The target is a ChrR-like cupin domain-containing protein from Pseudomonadota.

Target sequence: MTQFCFDDSRIRWQALPDIAHLHYSILDIDRTNRIIDVLFKLAAGRRIVLHRHKVLNKTFVVQGEHRLYEATGELMEARGAGTYTVSEPADKPHSEGGGDQDAIVLFSIRGSDGVLYEILDDEMNPVGELSWQDFIDLYQAQTQA

Starting binder sequence: SEKDVETLKRILENMKNMPLEELLSAMFYLIRIAVRARKNDPELYRLAKEVYREVKKERKKKRAREEQQ

Here is the predicted structure of the unmutated complex.
Amino acid sequence: MTQFCFDDSRIRWQALPDIAHLHYSILDIDRTNRIIDVLFKLAAGRRIVLHRHKVLNKTFVVQGEHRLYEATGELMEARGAGTYTVSEPADKPHSEGGGDQDAIVLFSIRGSDGVLYEILDDEMNPVGELSWQDFIDLYQAQTQA
Amino acid sequence: SEKDVETLKRILENMKNMPLEELLSAMFYLIRIAVRARKNDPELYRLAKEVYREVKKERKKKRAREEQQ
């Protein structure tokens, strides 16, 4: 039985600086409508830093299994390839990762030019942010690389 | 650790000369240090958060200057 495999050979993957187990490729930033379309690659069997969503996220799993974890480390949800999800902003934090293989997920981040994600330590204290302007800077660096 | 503290001090000393992309990288580095230090090194945790705030402020100023030119 032939299994679908996403060919990412034309994707220029970038590491998000010092955020382990996460690569990205920004596809578009629509300044007028405040939409960022970005591919994230989440490492197999790993979890990225704990965070919460400050804006609307629409996601589509392109390949693999997109696993979401509670702050405790317990598996909250596993989304297979082809899953489309609309996630409203929420105070409840989570982390995420791939499954048996790297997960590739399209994120469409919408509705604000401010703080998009709040990053937390393991005791749920805020330690940083990822903002609209951060994505602008990352995109500029990506196109000049 | 002592190496981490020295790195944070170098960031403070050099941040005015860092381009925007390097300032962003420094901010993510400082986040990683804060997360790792939370339980076992409260002084490093505190310092990382302070340096993060300073780098964030410097990055905002540098962006504003570049947009005026």
């Amino acid at each position: 039985m032939t299994q679908f495999c996403f060919d990412d050979s034309r994707i220029r993957w970038q590491a998000l600086p010092d955020i382990a187990h996460l690569h990205y490729s920004i596809l578009d930033i629509d300044r007028t409508n405040r939409i960022i379309d970005v591919l994230f690659k989440l490492a197999a069997g790993r979890r990225i830093v704990l965070h919460r969503h400050k804006v609307l996220n629409k996601t589509f799993v392109v390949q693999g299994e997109h696993r979401l974890y509670e702050a405790t480390g317990e598996l909250m949800e596993a989304r297979g390839a082809g899953t489309y999800t609309v996630s409203e902003p929420a105070d409840k934090p989570h982390s995420e990762g791939g499954g048996d293989q790297d997960a590739i997920v399209l994120f469409s981040i919408r509705g604000s030019d401010g703080v998009l994600y709040e990053i937390l330590d393991d005791e749920m204290n805020p330690v940083g942010e990822l903002s609209w302007q951060d994505f602008i800077d990352l995109y500029q660096a990506q196109t000049q690389a | 650790s002592e190496k981490d503290v020295e790195t944070l001090k170098r960031i403070l000393e050099n941040m005015k000369n860092m381009p925007l992309e390097e300032l962003l990288s420094a901010m993510f580095y400082l986040i990683r240090i804060a997360v790792r230090a939370r339980k076992n090194d409260p002084e490093l945790y505190r310092l990382a958060k302070e340096v993060y705030r300073e780098v964030k402020k410097e990055r905002k100023k540098k962006r504003a200057r570049e947009e005026q030119q």

All structures and binding outcomes here are computer predictions, not measurements.

## Trial 1: positions 24, 31 and 49

The binder's leucine 24 went to histidine, isoleucine 31 to tyrosine and lysine 49 to phenylalanine. Leu24 had rested on target Asp134 and Leu138, and Ile31 on target Ile119, Val127 and Gly128, while Lys49 grazed target Pro126. Predicted binding was severely impaired, and the starting binder remained the working design. No reliable pose emerged, perhaps because rings fitted poorly where two aliphatic side chains had packed.

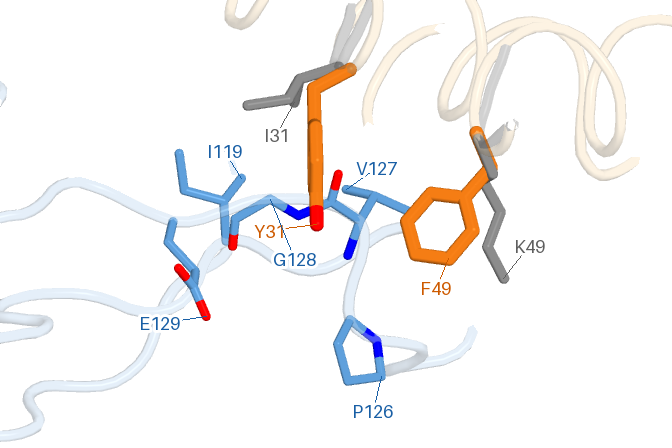
Tyr31 and Phe49, overlaid on the earlier pose near target Ile119, Pro126 and Val127, with old side chains gray, new ones orange and target residues blue. Only one of the repeated predictions is pictured each time, with dashes for its possible hydrogen bonds; the text goes by what most predictions agree on, which may be fewer bonds.

## Trial 2: positions 49 and 63

Lysine 49 became arginine, and arginine 63 became glutamate. Lys49 had been peripheral, whereas Arg63 lay against target Gln133 and formed a salt bridge with Asp137. The predicted association was strongly disfavored relative to the working design. Arg49 gained a hydrogen bond to the backbone of target Pro126 and contact with Val127, but Glu63 put a negative charge beside target Asp137. That repulsion probably dominated.

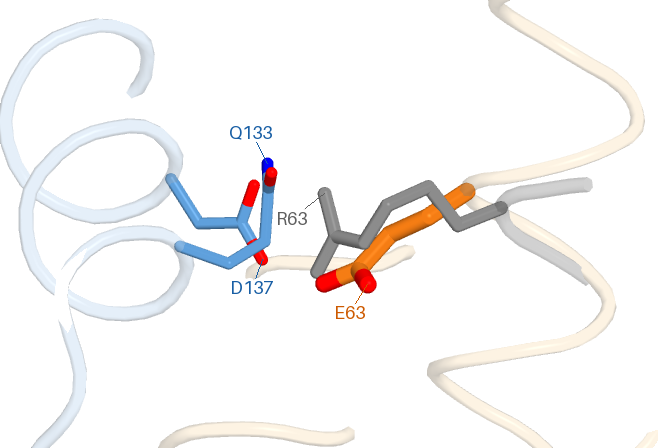
Arginine 63 to glutamate, with target Gln133 and Asp137.

## Trial 3: positions 21 and 59

Glutamate 21, which brushed target Ala141, went to methionine. Arginine 59, paired with target Asp134 and Asp137, went to lysine. These mutations seemed to help modelled binding, and both entered the working design. Met21 packed against target Asp137 and Ala141, while Lys59 kept both salt bridges. Added packing and one less negative charge near an acidic helix could explain the gain, though neither mutation was tested alone.

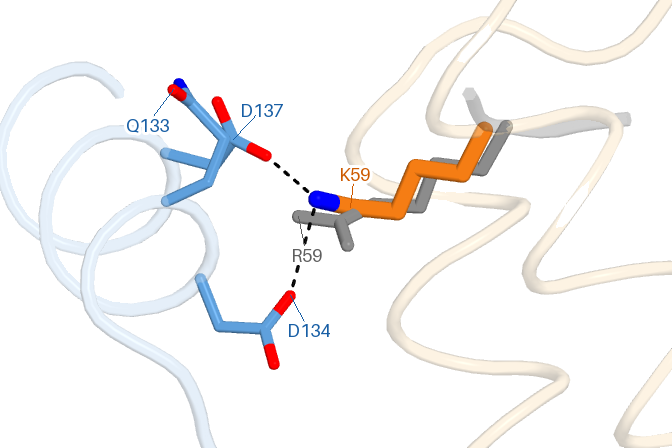
Arginine 59 to lysine, with target Gln133, Asp134 and Asp137.

## Trial 4: positions 31, 59 and 63

Isoleucine 31 went to threonine, lysine 59 to tyrosine and arginine 63 to methionine. Ile31 had covered the target's strands, and both basic residues had paired with target Asp137, with Arg63 now also hydrogen-bonding to Gln140. The computed result was a large loss in binding, with no dependable pose. Shrinking a hydrophobic contact while removing two complementary charges likely weakened two regions at once.

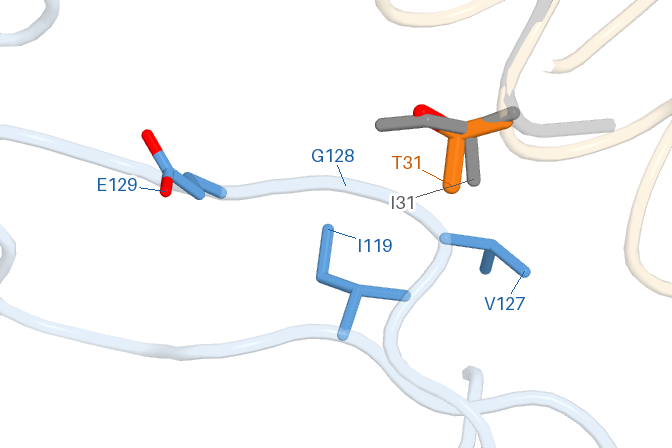
Isoleucine 31 to threonine, with target Ile119, Val127, Gly128 and Glu129.

## Trial 5: positions 34 and 38

In the binder's second helix, alanine 34 became valine and arginine 38 became glutamine. Ala34 had touched target Val127, and Arg38 had formed salt bridges with Asp121 and Glu123. Predicted binding was impaired. Val34 still met target Val127, although binder Tyr45 lost its contact there. Gln38 hydrogen-bonded to the backbone of target Asp122, probably a poor substitute for charge pairing with this acidic loop.

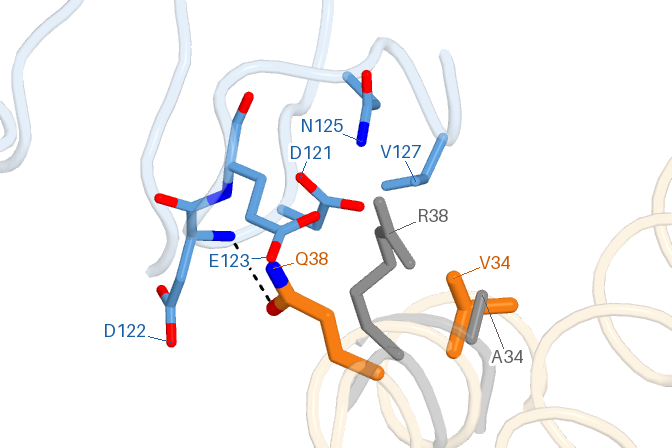
Arginine 38 to glutamine and alanine 34 to valine, with target Asp121, Asp122, Glu123 and Val127.

## Trial 6: positions 31 and 56

Isoleucine 31, seated on the target's strands, went to lysine. Lysine 56, paired with target Glu129, went to phenylalanine. For this binder, the modelled association was heavily disfavored. The pose shifted: Lys31 paired with target Asp134, Phe56 found no steady partner and binder Phe28 left target Ile19. A charge at a hydrophobic contact may have pushed the binder out of register.

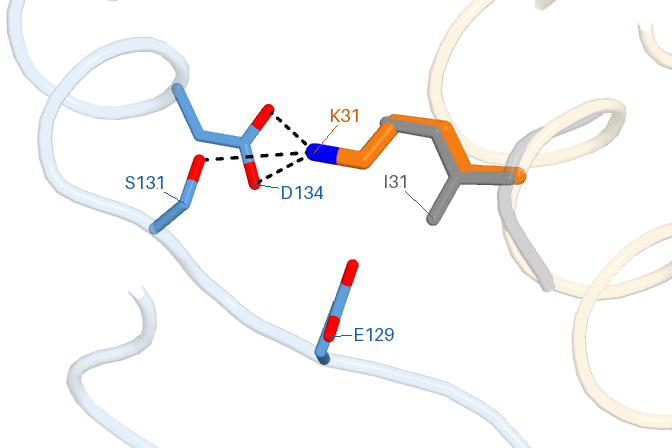
Isoleucine 31 to lysine, with the old binder overlaid on the new pose near target Glu129, Ser131 and Asp134.

## Trial 7: positions 31, 38 and 63

Isoleucine 31 became leucine, arginine 38 histidine and arginine 63 asparagine. Ile31 had reached target Ile119, while the arginines had paired with the acidic loop and Asp137, respectively. The combination appeared to hurt predicted binding. Leu31 no longer reached target Ile119, His38 touched the loop without salt bridges, and Asn63 offered target Asp137 a hydrogen bond instead of a charge. Any of these could have contributed.

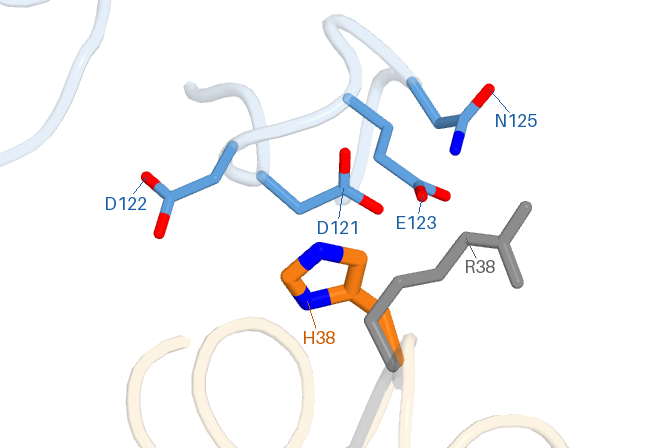
Arginine 38 to histidine, with target Asp121, Asp122 and Glu123.

## Trial 8: positions 20, 45 and 56

Leucine 20 went to phenylalanine, tyrosine 45 to glutamine and lysine 56 to glutamate. Leu20 had grazed target Asp137, Tyr45 had hydrogen-bonded to Asp121 and rested on Val127, and Lys56 had paired with Glu129. The prediction was a steep loss in binding, and no trustworthy pose was found. Reversing the charge opposite target Glu129 and removing the Tyr45 ring were both plausible causes.

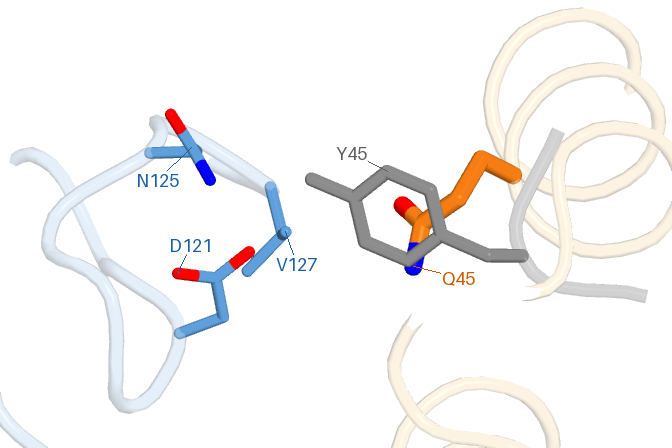
Tyrosine 45 to glutamine, overlaid on the earlier pose near target Asp121, Asn125 and Val127.

## Trial 9: positions 28, 32 and 56

Phenylalanine 28 became tyrosine, arginine 32 leucine and lysine 56 arginine. Phe28 had nestled against target Leu16, Ile19 and Leu130, while Arg32 paired with Asp18 and Lys56 with Glu129. Computed binding was weaker. Tyr28 lost target Leu130, and both Leu32 and binder Tyr29 were left without contact to target Asp18. These losses apparently outweighed a new salt bridge from Arg56 to target Asp134.

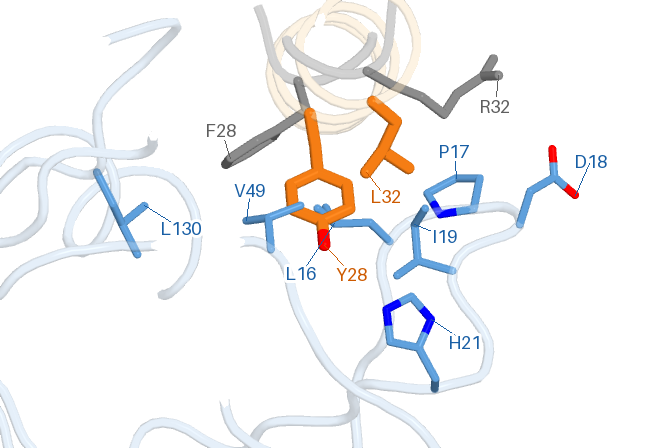
Phenylalanine 28 to tyrosine and arginine 32 to leucine, with target Leu16, Asp18, Ile19 and Leu130.

## Trial 10: positions 5, 56 and 60

Valine 5 went to leucine, and lysines 56 and 60 each went to arginine. Only Lys56 had held a steady partner, target Glu129. The predicted association was on par with the working design, which was retained. Leu5 and Arg60 made no lasting contact. Arg56 paired with target Glu129 and Asp134 and hydrogen-bonded to the Glu129 backbone, but these extra contacts brought no evident benefit.

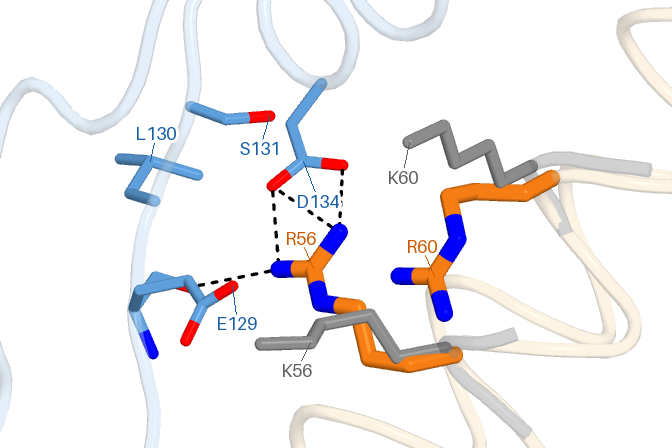
Lysines 56 and 60 to arginine, with target Glu129 and Asp134.

## Trial 11: positions 35, 38 and 52

Valine 35 became threonine, arginine 38 lysine and tyrosine 52 phenylalanine. Val35 had touched target Asp121, Arg38 had bridged Asp121 and Glu123, and Tyr52 had lain on Gly128 while hydrogen-bonding to the Glu129 backbone. The set seemed to reduce modelled binding. Thr35 kept its contact, but Lys38 switched to target Asp122 and Phe52 could not form the hydrogen bond. Keeping charge and ring shape was apparently not enough.

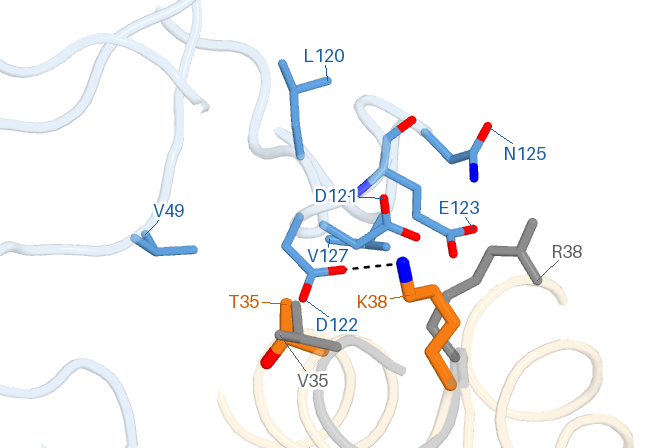
Arginine 38 to lysine and valine 35 to threonine, with target Asp121, Asp122, Glu123 and Val127.

## Trial 12: positions 35 and 59

Valine 35, against target Asp121, went to lysine. Lysine 59, paired with target Asp134 and Asp137, went to threonine. The outcome was a major loss in predicted binding. Lys35 reached target Val49 and formed a salt bridge with Asp122, while Thr59 lost steady contact, although binder Arg63 picked up target Asp134. Losing the charge at 59, or crowding one in at 35, may have been responsible.

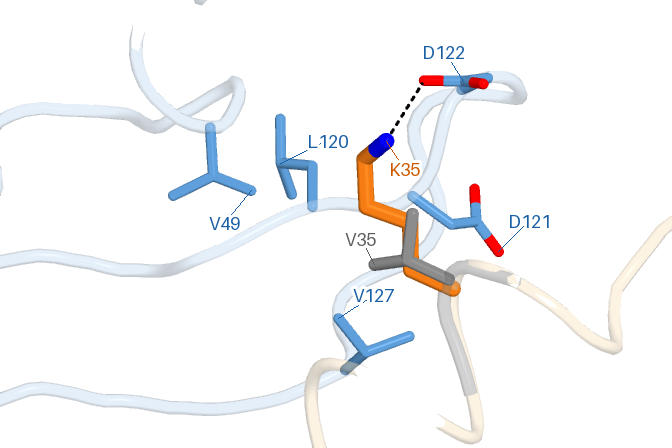
Valine 35 to lysine, with target Val49, Asp121 and Asp122.

## Trial 13: positions 28, 34 and 35

Phenylalanine 28 became tyrosine, alanine 34 glutamate and valine 35 asparagine. Phe28 had occupied the target's hydrophobic patch around Leu16, while Ala34 touched Val127 and Val35 touched Asp121. Modelled binding was badly impaired, with no credible pose. All three mutations added polarity to the packing face, and Glu34 probably brought an unwelcome charge near the acidic loop.

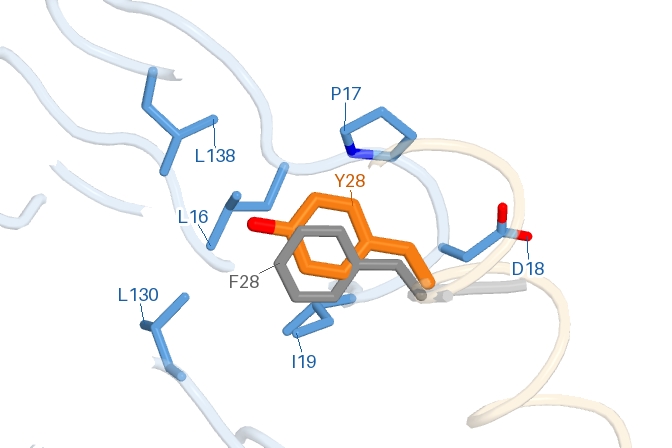
Phenylalanine 28 to tyrosine, overlaid on the earlier pose near target Leu16, Ile19 and Leu130.

## Trial 14: positions 21, 28 and 32

Methionine 21 and phenylalanine 28 each went to leucine, and arginine 32 to tyrosine. Met21 had touched target Asp137 and Ala141, Phe28 the hydrophobic patch, and Arg32 target Asp18. The computed association was less favorable. Leu21 kept only target Ala141, Leu28 kept only Leu16, and Tyr32 had no steady partner. Thinner packing and the lost salt bridge were the likely costs.

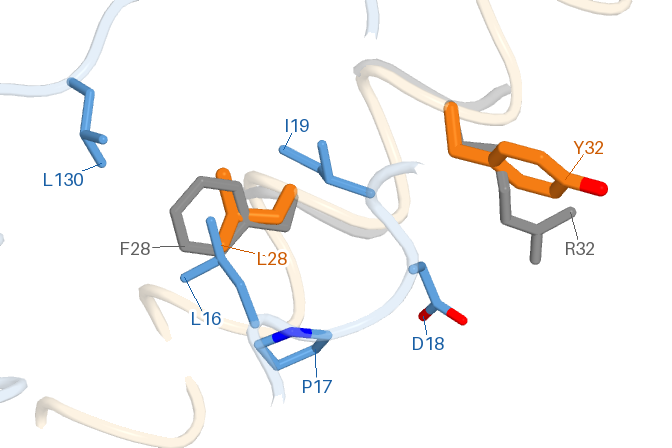
Phenylalanine 28 to leucine and arginine 32 to tyrosine, with target Leu16, Asp18, Ile19 and Leu130.

## Trial 15: positions 28, 59 and 63

Phenylalanine 28 became leucine, lysine 59 arginine and arginine 63 lysine. Phe28 had reached target Leu130, and the basic pair had engaged the target's acidic helix. These mutations looked harmful to predicted binding. Arg59 preserved both salt bridges, but Leu28 missed target Leu130, and Lys63 held Asp137 while losing Gln133 and Gln140. The smaller side chains probably covered too little surface.

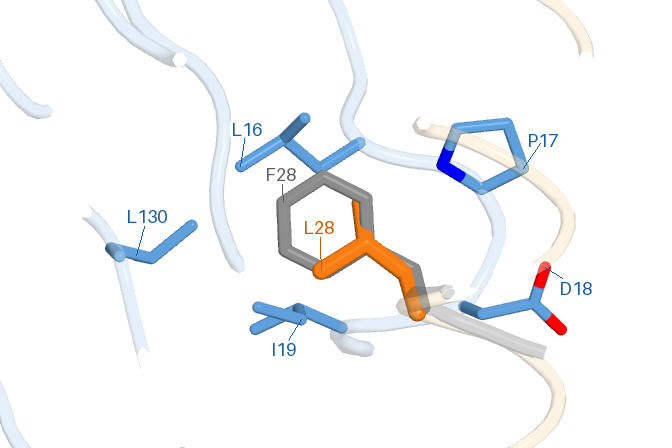
Phenylalanine 28 to leucine, with target Leu16, Ile19 and Leu130.

## Trial 16: positions 32, 45 and 59

Arginine 32 went to lysine, tyrosine 45 to tryptophan and lysine 59 to arginine. Arg32 had paired with target Asp18, Tyr45 had hydrogen-bonded to Asp121, and Lys59 had bridged Asp134 and Asp137. Predicted binding came out level, and the working design stood. The salt bridges survived, and Trp45 kept the hydrogen bond while leaning on target Asn125 instead of Val127. Preserving the polar interactions likely explained the tolerance.

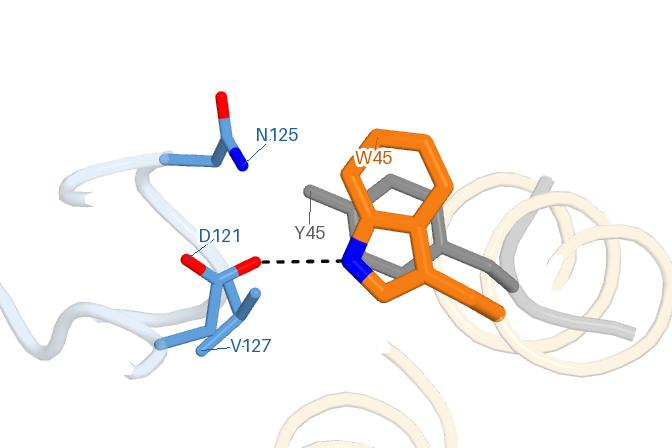
Tyrosine 45 to tryptophan, with target Asp121, Asn125 and Val127.

## Trial 17: positions 38 and 39

Arginine 38, paired with target Asp121 and Glu123, became leucine. Lysine 39, a loop residue skimming target Glu123, became arginine. Computed binding fell sharply, and the pose was unresolved. Leucine could offer the carboxylates neither charge nor hydrogen bonds, and a neighboring arginine apparently could not compensate.

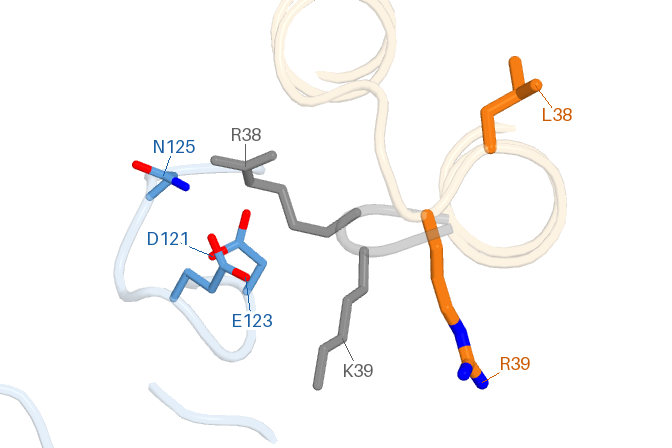
Arginine 38 to leucine and lysine 39 to arginine, overlaid on the earlier pose near target Asp121 and Glu123.

## Trial 18: positions 45 and 63

Tyrosine 45 went to phenylalanine and arginine 63 to histidine. Tyr45 had engaged target Asp121 and Val127, and Arg63 target Gln133, Asp137 and Gln140. The predicted association was strongly disfavored. Phe45, lacking the hydroxyl, only skimmed its former partners, while His63 traded the salt bridge to target Asp137 for a hydrogen bond. Two polar anchors had probably weakened together.

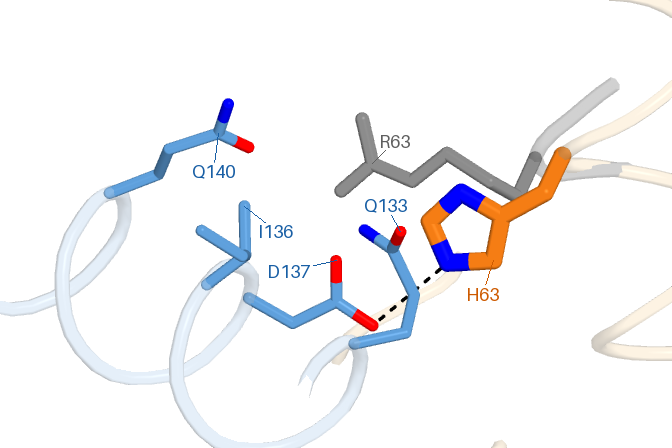
Arginine 63 to histidine, with target Gln133, Asp137 and Gln140.

## Trial 19: positions 27, 35 and 56

Methionine 27 became leucine, valine 35 isoleucine and lysine 56 arginine. Met27 had lacked a steady partner, Val35 had touched target Asp121, and Lys56 had paired with Glu129. The mutations seemed to help predicted binding, and all three were carried forward. Leu27 made no lasting contact, Ile35 additionally reached target Val127, and Arg56 engaged Glu129 and Asp134. Since Arg56 made the same contacts in trial 10 without a gain, Ile35's extra packing was a plausible contributor, though an indirect effect of Leu27 remained possible.

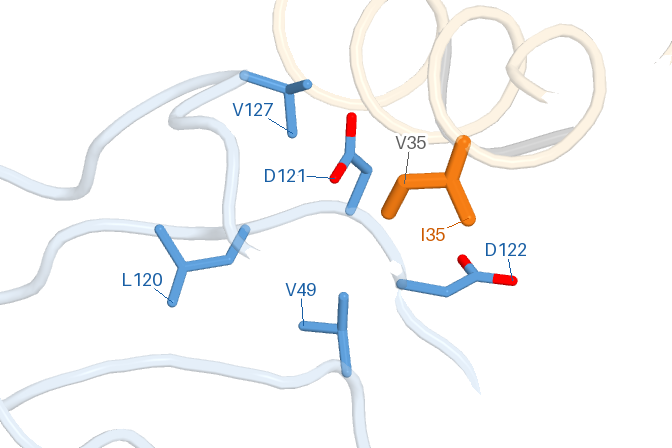
Valine 35 to isoleucine, with target Asp121 and Val127.

## The resulting design

The best design came from trial 19 and carried Met21, Leu27, Ile35, Arg56 and Lys59. Its predicted binding was far better than the starting binder's, with a confidently modelled interface.

Final binder sequence: SEKDVETLKRILENMKNMPLMELLSALFYLIRIAIRARKNDPELYRLAKEVYREVRKEKKKKRAREEQQ

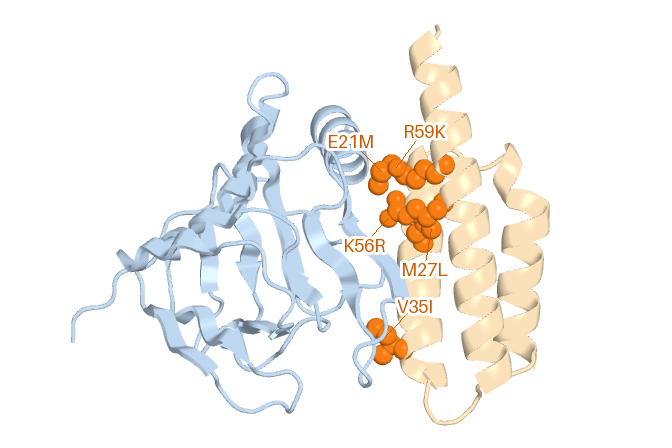
The final complex, with the target pale blue, the binder pale orange and side chains that differ from the start as orange spheres.

## What the target wants

Every trial combined mutations, so preferences at single positions remained inferences. The predictions favored a hydrophobic stripe along the binder's second helix: Phe28 on target Leu16, Ile19 and Leu130; Ile31 on Ile119, Val127 and Gly128; and Ala34 and Ile35 on Val127. Binder Met21 and Leu24 extended this packing onto the target helix around Leu138.

Around that stripe, the predictions favored positive charges facing the target's carboxylates. Arginine suited position 38, opposite target Asp121, and position 63, opposite Asp137; even variants with lysine there fared worse. Either basic residue appeared acceptable at 32 (target Asp18), 56 (Glu129) and 59 (Asp134 and Asp137). Aromatic hydrogen-bond donors were favored too: tyrosine or tryptophan at 45 for target Asp121, and tyrosine at 52 for the Glu129 backbone.

The predictions argued against replacing binder Phe28 or Ile31, putting polar residues at 34 or 35, removing the donors at 45 and 52, and neutralizing or reversing the basic residues that face this acidic surface.